The starting design is a helical minibinder of 93 residues with no reliably predicted placement on its target, the RNA-binding domain of transcription termination factor Rho from Helicobacter pylori. All structures and binding outcomes here are computed, not measured.

Target sequence: YILFTGILEIMPDGYGFLRGFDGSFSDGHNDTYVSPSQIRRFALRNGDIVTGQVRSPKDQEKYYALLKIEAINYLP

Starting binder sequence: SLREEIEFGVADAVGYYSFLIKESSNVDPKMFKYLEVWKALYKEVENNGLDKVKEFIKKNKGILIESLKFLKKLGFEDADASLKTIKKIIKSQ

The two are predicted to dock like this:
């Protein structure tokens, strides 16, 4: 699995993205999709720093997907 | 709880379809119908007991199955964990 750490941006519709600290924002390759259930289960908030296991985009996906949260704001 | 598991799955389905509609340049018209049924189910979960929620799932079984197959086809299989309980309810009918 791949570990990624990013800053959570929660979108108006309830899903989110982990944004890279110094990554490119131009095409979204480093962004990671965060599901609404993950945000709710872990009480994630806009601006939280999330570290987790991610998978690369499949087929026609544009973004990485968050599989498992390992740390929130550097706390396990 | 069973209610929380249903809530997580429905929230994820709404999120995925909202995301797909917003990010796609060539949106399949069926996505709007799928989003609408998942949002209606979300309201059922918020406002009603489990018996009414299961009845809604039964009544809308066909379109719910269709929408789940559509998500799988697009590679959103990882959302299957949160949708697992809803799939079980559909199978039990």
């Amino acid at each position: 699995y791949i570990l990624f750490t990013g800053i959570l941006e929660i979108m108006p519709d309830g899903y989110g993205f982990l944004r890279g600290f110094d990554g490119s924002f131009s095409d979204g390759h480093n962004d990671t999709y965060v599901s609404p259930s993950q945000i709710r289960r872990f009480a994630l908030r806009n601006g939280d720093i999330v570290t987790g296991q991610v998978r690369s985009p499949k087929d026609q996906e544009k973004y990485y997907a968050l599989l498992k949260i390992e740390a929130i704001n550097y706390l396990p | 709880s069973l209610r929380e598991e249903i809530e997580f799955g429905v929230a994820d389905a709404v999120g995925y379809y909202s995301f797909l509609i917003k990010e796609s340049s060539n949106v399949d018209p069926k996505m709007f119908k799928y989003l609408e049924v998942w949002k209606a189910l979300y309201k059922e979960v918020e406002n009603n007991g489990l018996d009414k929620v299961k009845e809604f799932i039964k009544k809308n079984k066909g379109i719910l199955i269709e929408s789940l197959k559509f998500l799988k086809k697009l590679g959103f299989e990882d959302a299957d964990a949160s949708l697992k309980t809803i799939k079980k309810i559909i199978k039990s009918q």

Each step makes substitutions in the reference, the best binder so far.

## Step 1: positions 8 and 11

Helix 1 takes F to L at position 8 and A to E at position 11; neither old residue has assignable contacts. With these introduced, predicted affinity holds about steady. The placement remains uncertain, and the starting design stays the reference.

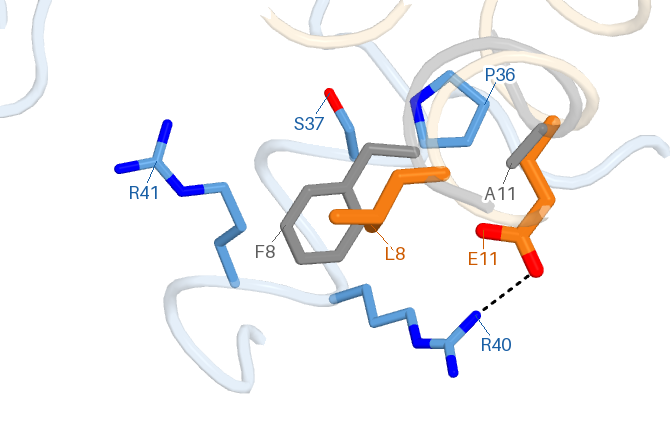
F to L at position 8 and A to E at position 11 near target P36, S37, R40 and R41, with old side chains gray, new ones orange and target residues blue. Dashes in these pictures mark polar contacts in a single prediction; the text goes by what most predictions agree on, which may be fewer bonds.

## Step 2: positions 18, 22, 42 and 73

The substitutions are S to N at position 18, K to Y at 22, Y to S at 42 and K to Y at 73. As a result, predicted affinity decreases. No dependable interface is available to explain why, and the set is dropped.

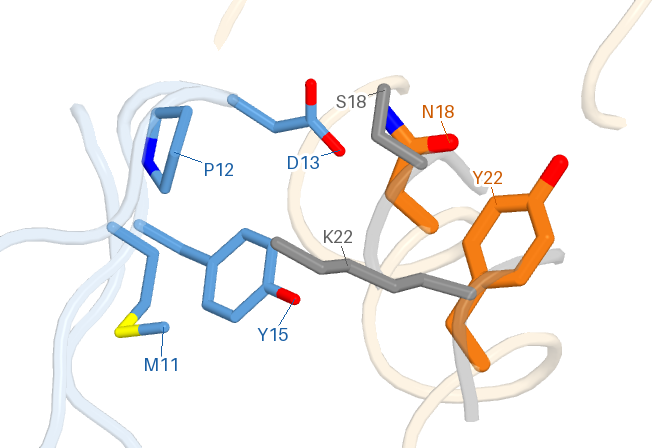
S to N at position 18 and K to Y at 22, near target M11, P12, D13 and Y15.

## Step 3: positions 19, 75, 78 and 82

This step combines F to L at position 19, G to R at 75, D to E at 78 and S to T at 82. Modelled binding is roughly flat against the reference. The binder still lacks a clear placement, and nothing is kept.

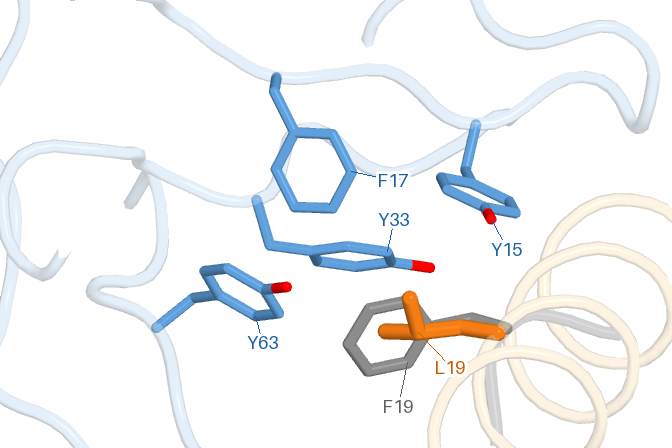
F to L at position 19, near target Y15, F17, Y33 and Y63.

## Step 4: positions 20, 23 and 70

Helix 1 takes L to Q at position 20 and E to Y at 23, and helix 3 takes F to Y at 70. For predicted binding, the set is beneficial, and it becomes the reference.

A defined interface appears, with binder Y23 against target Y15, F17 and Y63. Binder Q20 and Y70 make no consistent contact. A ring probably suits this aromatic patch better than a carboxylate, although that substitution is not tested alone.

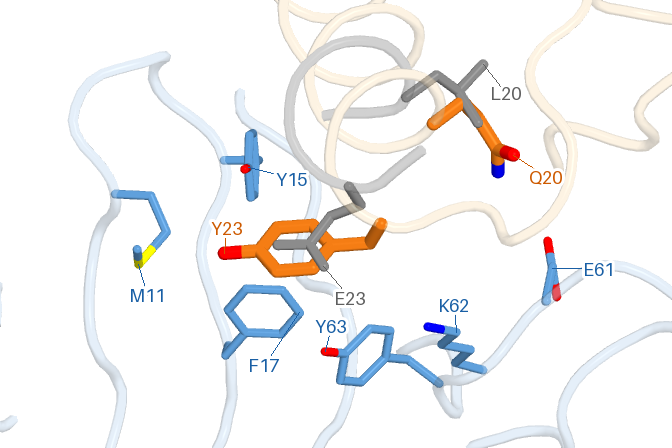
E to Y at position 23 and L to Q at 20, near target Y15, F17, E61 and Y63.

## Step 5: positions 12, 23, 75 and 77

The substitutions are D to T at position 12, Y to L at 23, G to Q at 75 and E to Y at 77. Binder D12 hydrogen-bonds to target S37, and Y23 covers the aromatic patch. The binder's G75 backbone bonds to target K58, while E77 forms salt bridges with target R55 and K58.

With these introduced, predicted affinity falls sharply, and the reference stands. The placement becomes uncertain, plausibly because ring packing and charge pairing are removed together.

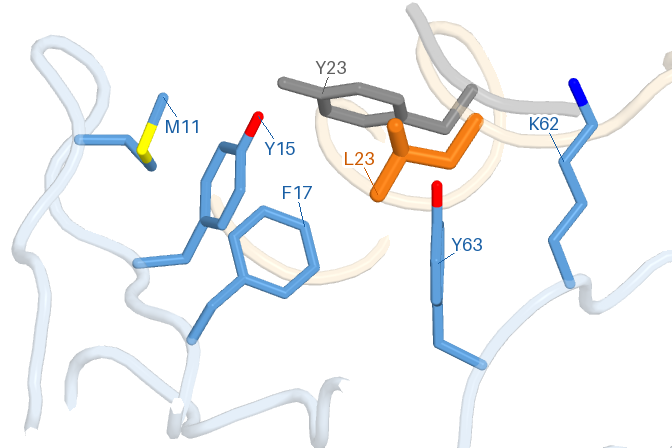
Y to L at position 23, near target Y15, F17 and Y63.

## Step 6: positions 74 and 86

L to M at position 74 replaces a residue grazing target K58, and I to V at 86 replaces one without a regular target partner. As a result, predicted affinity increases, and both are carried forward.

The binder shifts. Its M74 lies against target R55, K58 and E61 and bonds to R55 through its backbone. Binder Y16 and Q20 gain hydrogen bonds to target Y33 and Q60, while binder Y42 loses one to target R40. Flexible methionine may fit along the long charged side chains better than branched leucine, though the valine could also contribute.

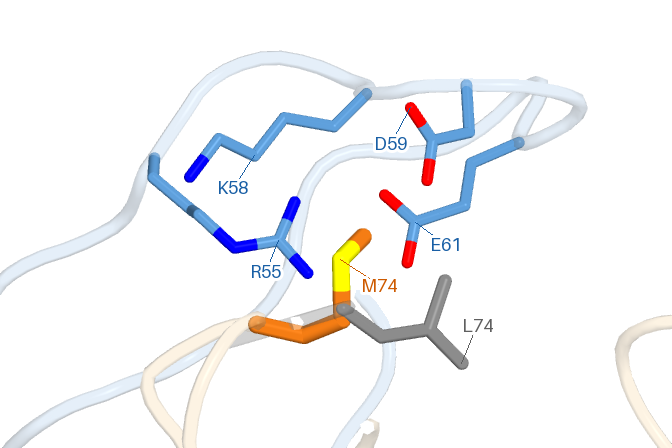
L to M at position 74, near target R55, K58 and E61, with the old binder overlaid on the new pose.

## Step 7: positions 16 and 25

This step makes Y to W at position 16 and S to Y at 25. Binder Y16 touches and hydrogen-bonds to target Y33 and E61, and binder S25 brushes target K62. Modelled binding is far down against the reference, and neither is kept.

W16 retains only its backbone bond to target Y33, while Y25 meets target Q60, E61 and K62. Binder Y70 loses a bond to target D59. The new contacts apparently cannot replace the packing and hydroxyl of Y16, but either substitution could be responsible.

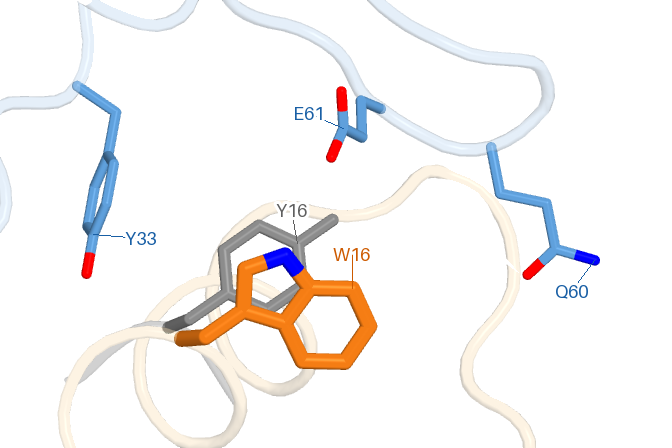
Y to W at position 16, near target Y33, Q60 and E61.

## Step 8: positions 12, 23, 38 and 76

The substitutions are D to Q at position 12, Y to F at 23, W to L at 38 and F to E at 76. Binder D12 and Y23 hold target S37 and the aromatic patch, W38 has no lasting target contact, and F76 rests on target Y33 and A65.

For predicted binding, the set is strongly detrimental and is discarded. No reliable placement remains. Putting a charge where F76 packs is one possible cause, and disturbing the D12 bonds is another.

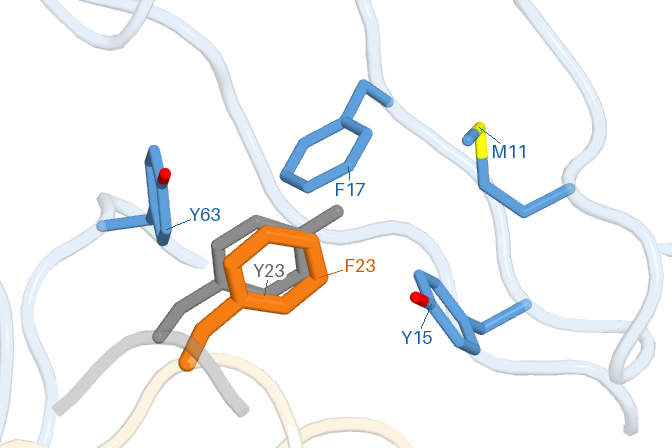
Y to F at position 23, near target Y15, F17 and Y63.

## Step 9: positions 36 and 54

E to G at position 36 and K to L at 54 alter residues with no persistent target contact. With these introduced, predicted affinity falls, and the reference is unchanged.

Neither new residue engages the target, yet binder Y16, Q20 and M31 lose contacts with target Q60 or E61. The effect seems indirect, perhaps through glycine loosening helix 2.

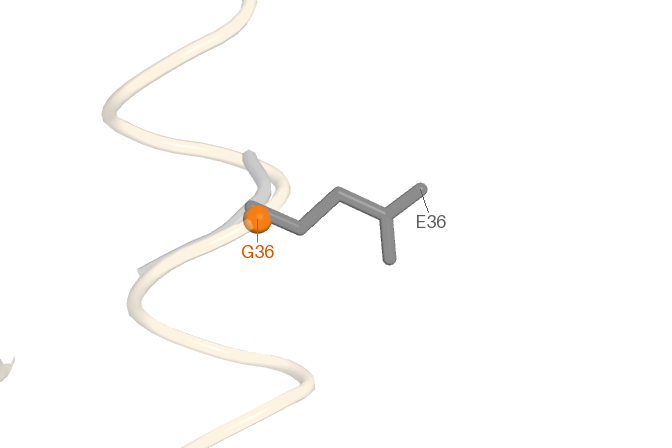
E to G at position 36, with no target residue close enough to draw.

## Step 10: positions 8, 18 and 74

This step combines F to E at position 8, S to E at 18 and M to N at 74. Binder F8 rests on target S37 and R40, S18 skims target Y15, and M74 lies along target R55, K58 and E61.

As a result of the substitutions, predicted affinity decreases steeply, and they are dropped. The interface is no longer well defined, suggesting that polar side chains cannot replace the packing of F8 or M74.

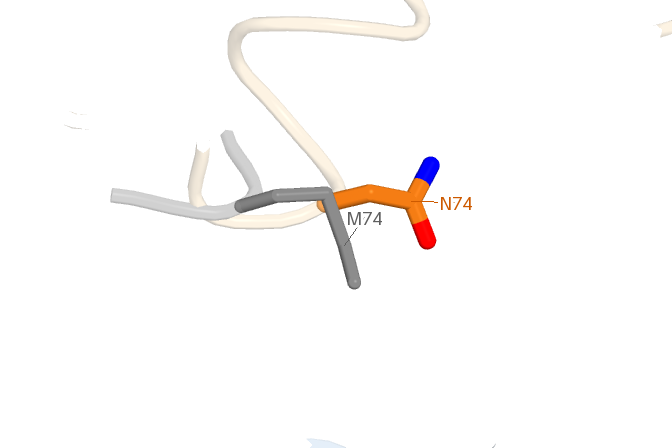
M to N at position 74, with the old binder overlaid on the new pose and no target residue within drawing range.

## Step 11: positions 8 and 74

F to E at position 8 and M to N at 74 recur, replacing the same packing residues but leaving S18. Modelled binding is far down against the reference, which stands.

The placement is again uncertain, so the loss does not require the substitution at 18. The shares of the other two remain unresolved.

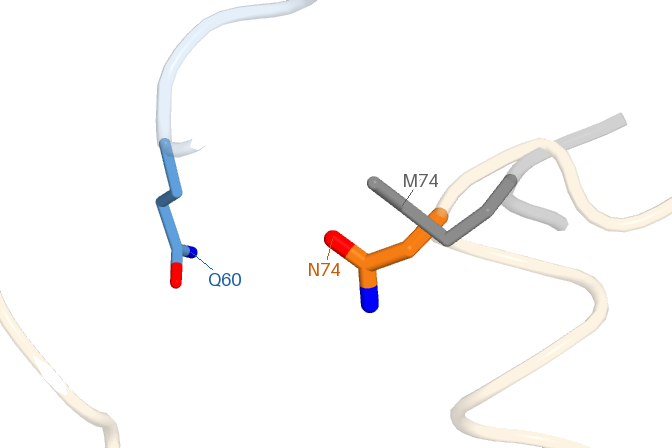
M to N at position 74, near target Q60, with the old binder overlaid on the new pose.

## Step 12: positions 15, 73 and 74

The substitutions are G to A at position 15, K to E at 73 and M to Q at 74. Binder G15 lightly touches target Y15, Y33 and P36, and K73 grazes target K58, against which M74 packs. For predicted binding, the set is detrimental and is not kept.

A15 presses on target Y15 and P36, and E73 still only grazes K58. Q74 keeps the backbone bond to target R55 but trades packing for a hydrogen bond to K58. Lost nonpolar contact may explain the decline, as may crowding at 15.

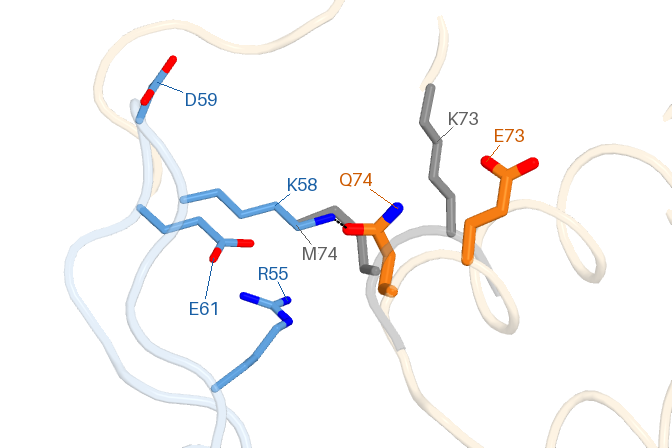
M to Q at position 74 and K to E at 73, near target R55, K58, D59 and E61.

## Step 13: positions 3, 73, 82 and 85

This step makes R to K at position 3, K to E at 73, S to L at 82 and T to I at 85. Only K73 has even a light contact, with target K58. With these introduced, predicted affinity rises, and all four enter the reference.

E73 bonds to target K58 through its backbone, while the other three stay off the interface. Binder D12 and F76 gain contacts with target S35, and binder F8 with target R41, though Y16 and Q20 lose some of theirs. Removing a positive charge near K58 may help, but no salt bridge appears there, and E73 is also present in the decline of step 12.

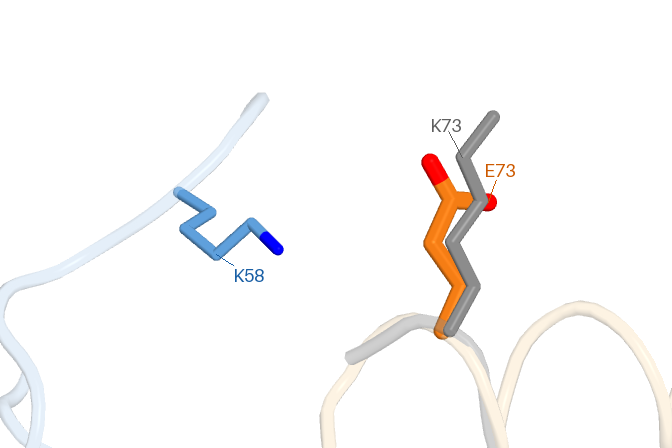
K to E at position 73, near target K58.

## Step 14: positions 15 and 78

G to F at position 15 replaces the glycine facing target P36. D to W at 78 replaces an aspartate that hydrogen-bonds to target S37 and forms a salt bridge with R41. As a result, predicted affinity decreases greatly, and both are discarded.

F15 contacts target D13 and P36, and W78 makes only a hydrogen bond to target S35. The lost charge pair and the added bulk are both plausible causes.

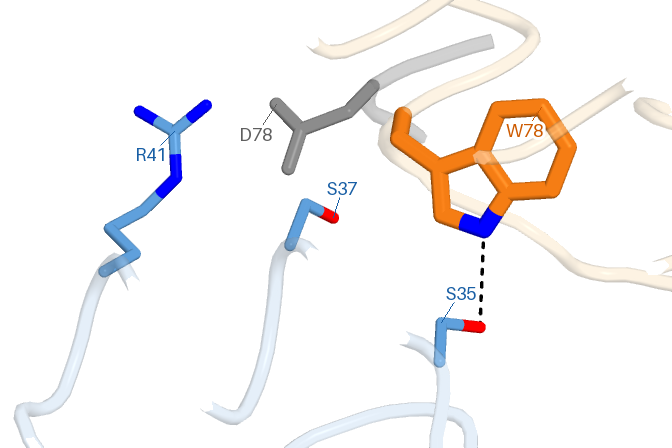
D to W at position 78, near target S35, S37 and R41.

## Step 15: positions 12, 15 and 23

The substitutions are D to Q at position 12, G to A at 15 and Y to F at 23. Binder D12 bonds to target S35 and S37, G15 skims target P36, and Y23 covers the aromatic patch. Modelled binding is far down against the reference, and the set is dropped.

No dependable placement survives. Since phenylalanine keeps a ring and A15 permits a defined interface in step 12, suspicion falls on losing D12, though that substitution is never isolated.

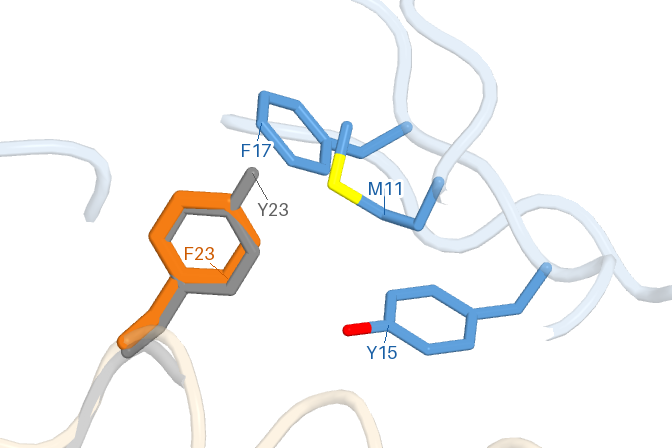
Y to F at position 23, near target M11, Y15 and F17, with the old binder overlaid on the new pose.

## The resulting design

The best design comes from step 13 and also carries the substitutions of steps 4 and 6. Its predicted binding is far better than that of the start, with a confidently modelled interface.

Final binder sequence: SLKEEIEFGVADAVGYYSFQIKYSSNVDPKMFKYLEVWKALYKEVENNGLDKVKEFIKKNKGILIESLKYLKEMGFEDADALLKIVKKIIKSQ

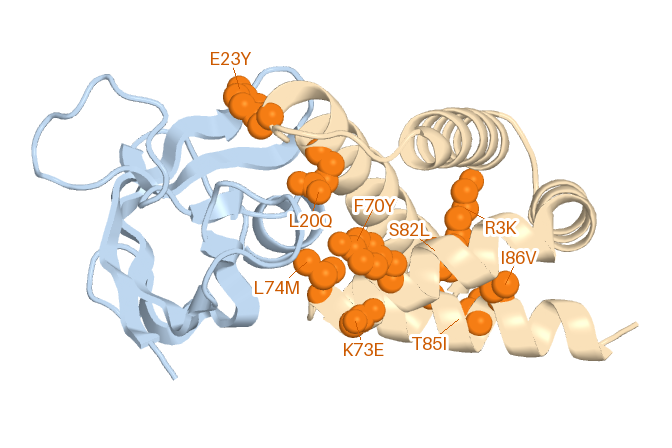
The final complex, with the target pale blue, the binder pale orange and side chains that differ from the start as orange spheres.

## What the predictions favor

The predictions favor aromatic binder residues over the target's Y15, F17, Y33 and Y63, supplied by Y16, F19, Y23 and F76. Around target S35, S37 and R41, they favor short acidic side chains at binder positions 12 and 78, supported by a salt bridge from E5 and packing from F8. Along target R55, K58 and E61, they favor a flexible, nonpolar methionine at 74, with binder Y70 and the E73 backbone hydrogen-bonding to target D59 and K58.

Because substitutions come in groups, the cautions are inferences. The predictions favor keeping glycine at 15 and the D12 and Y23 pair, and avoiding tryptophan at 16 or 78, glutamate at 8 or 76, and amide side chains at 74.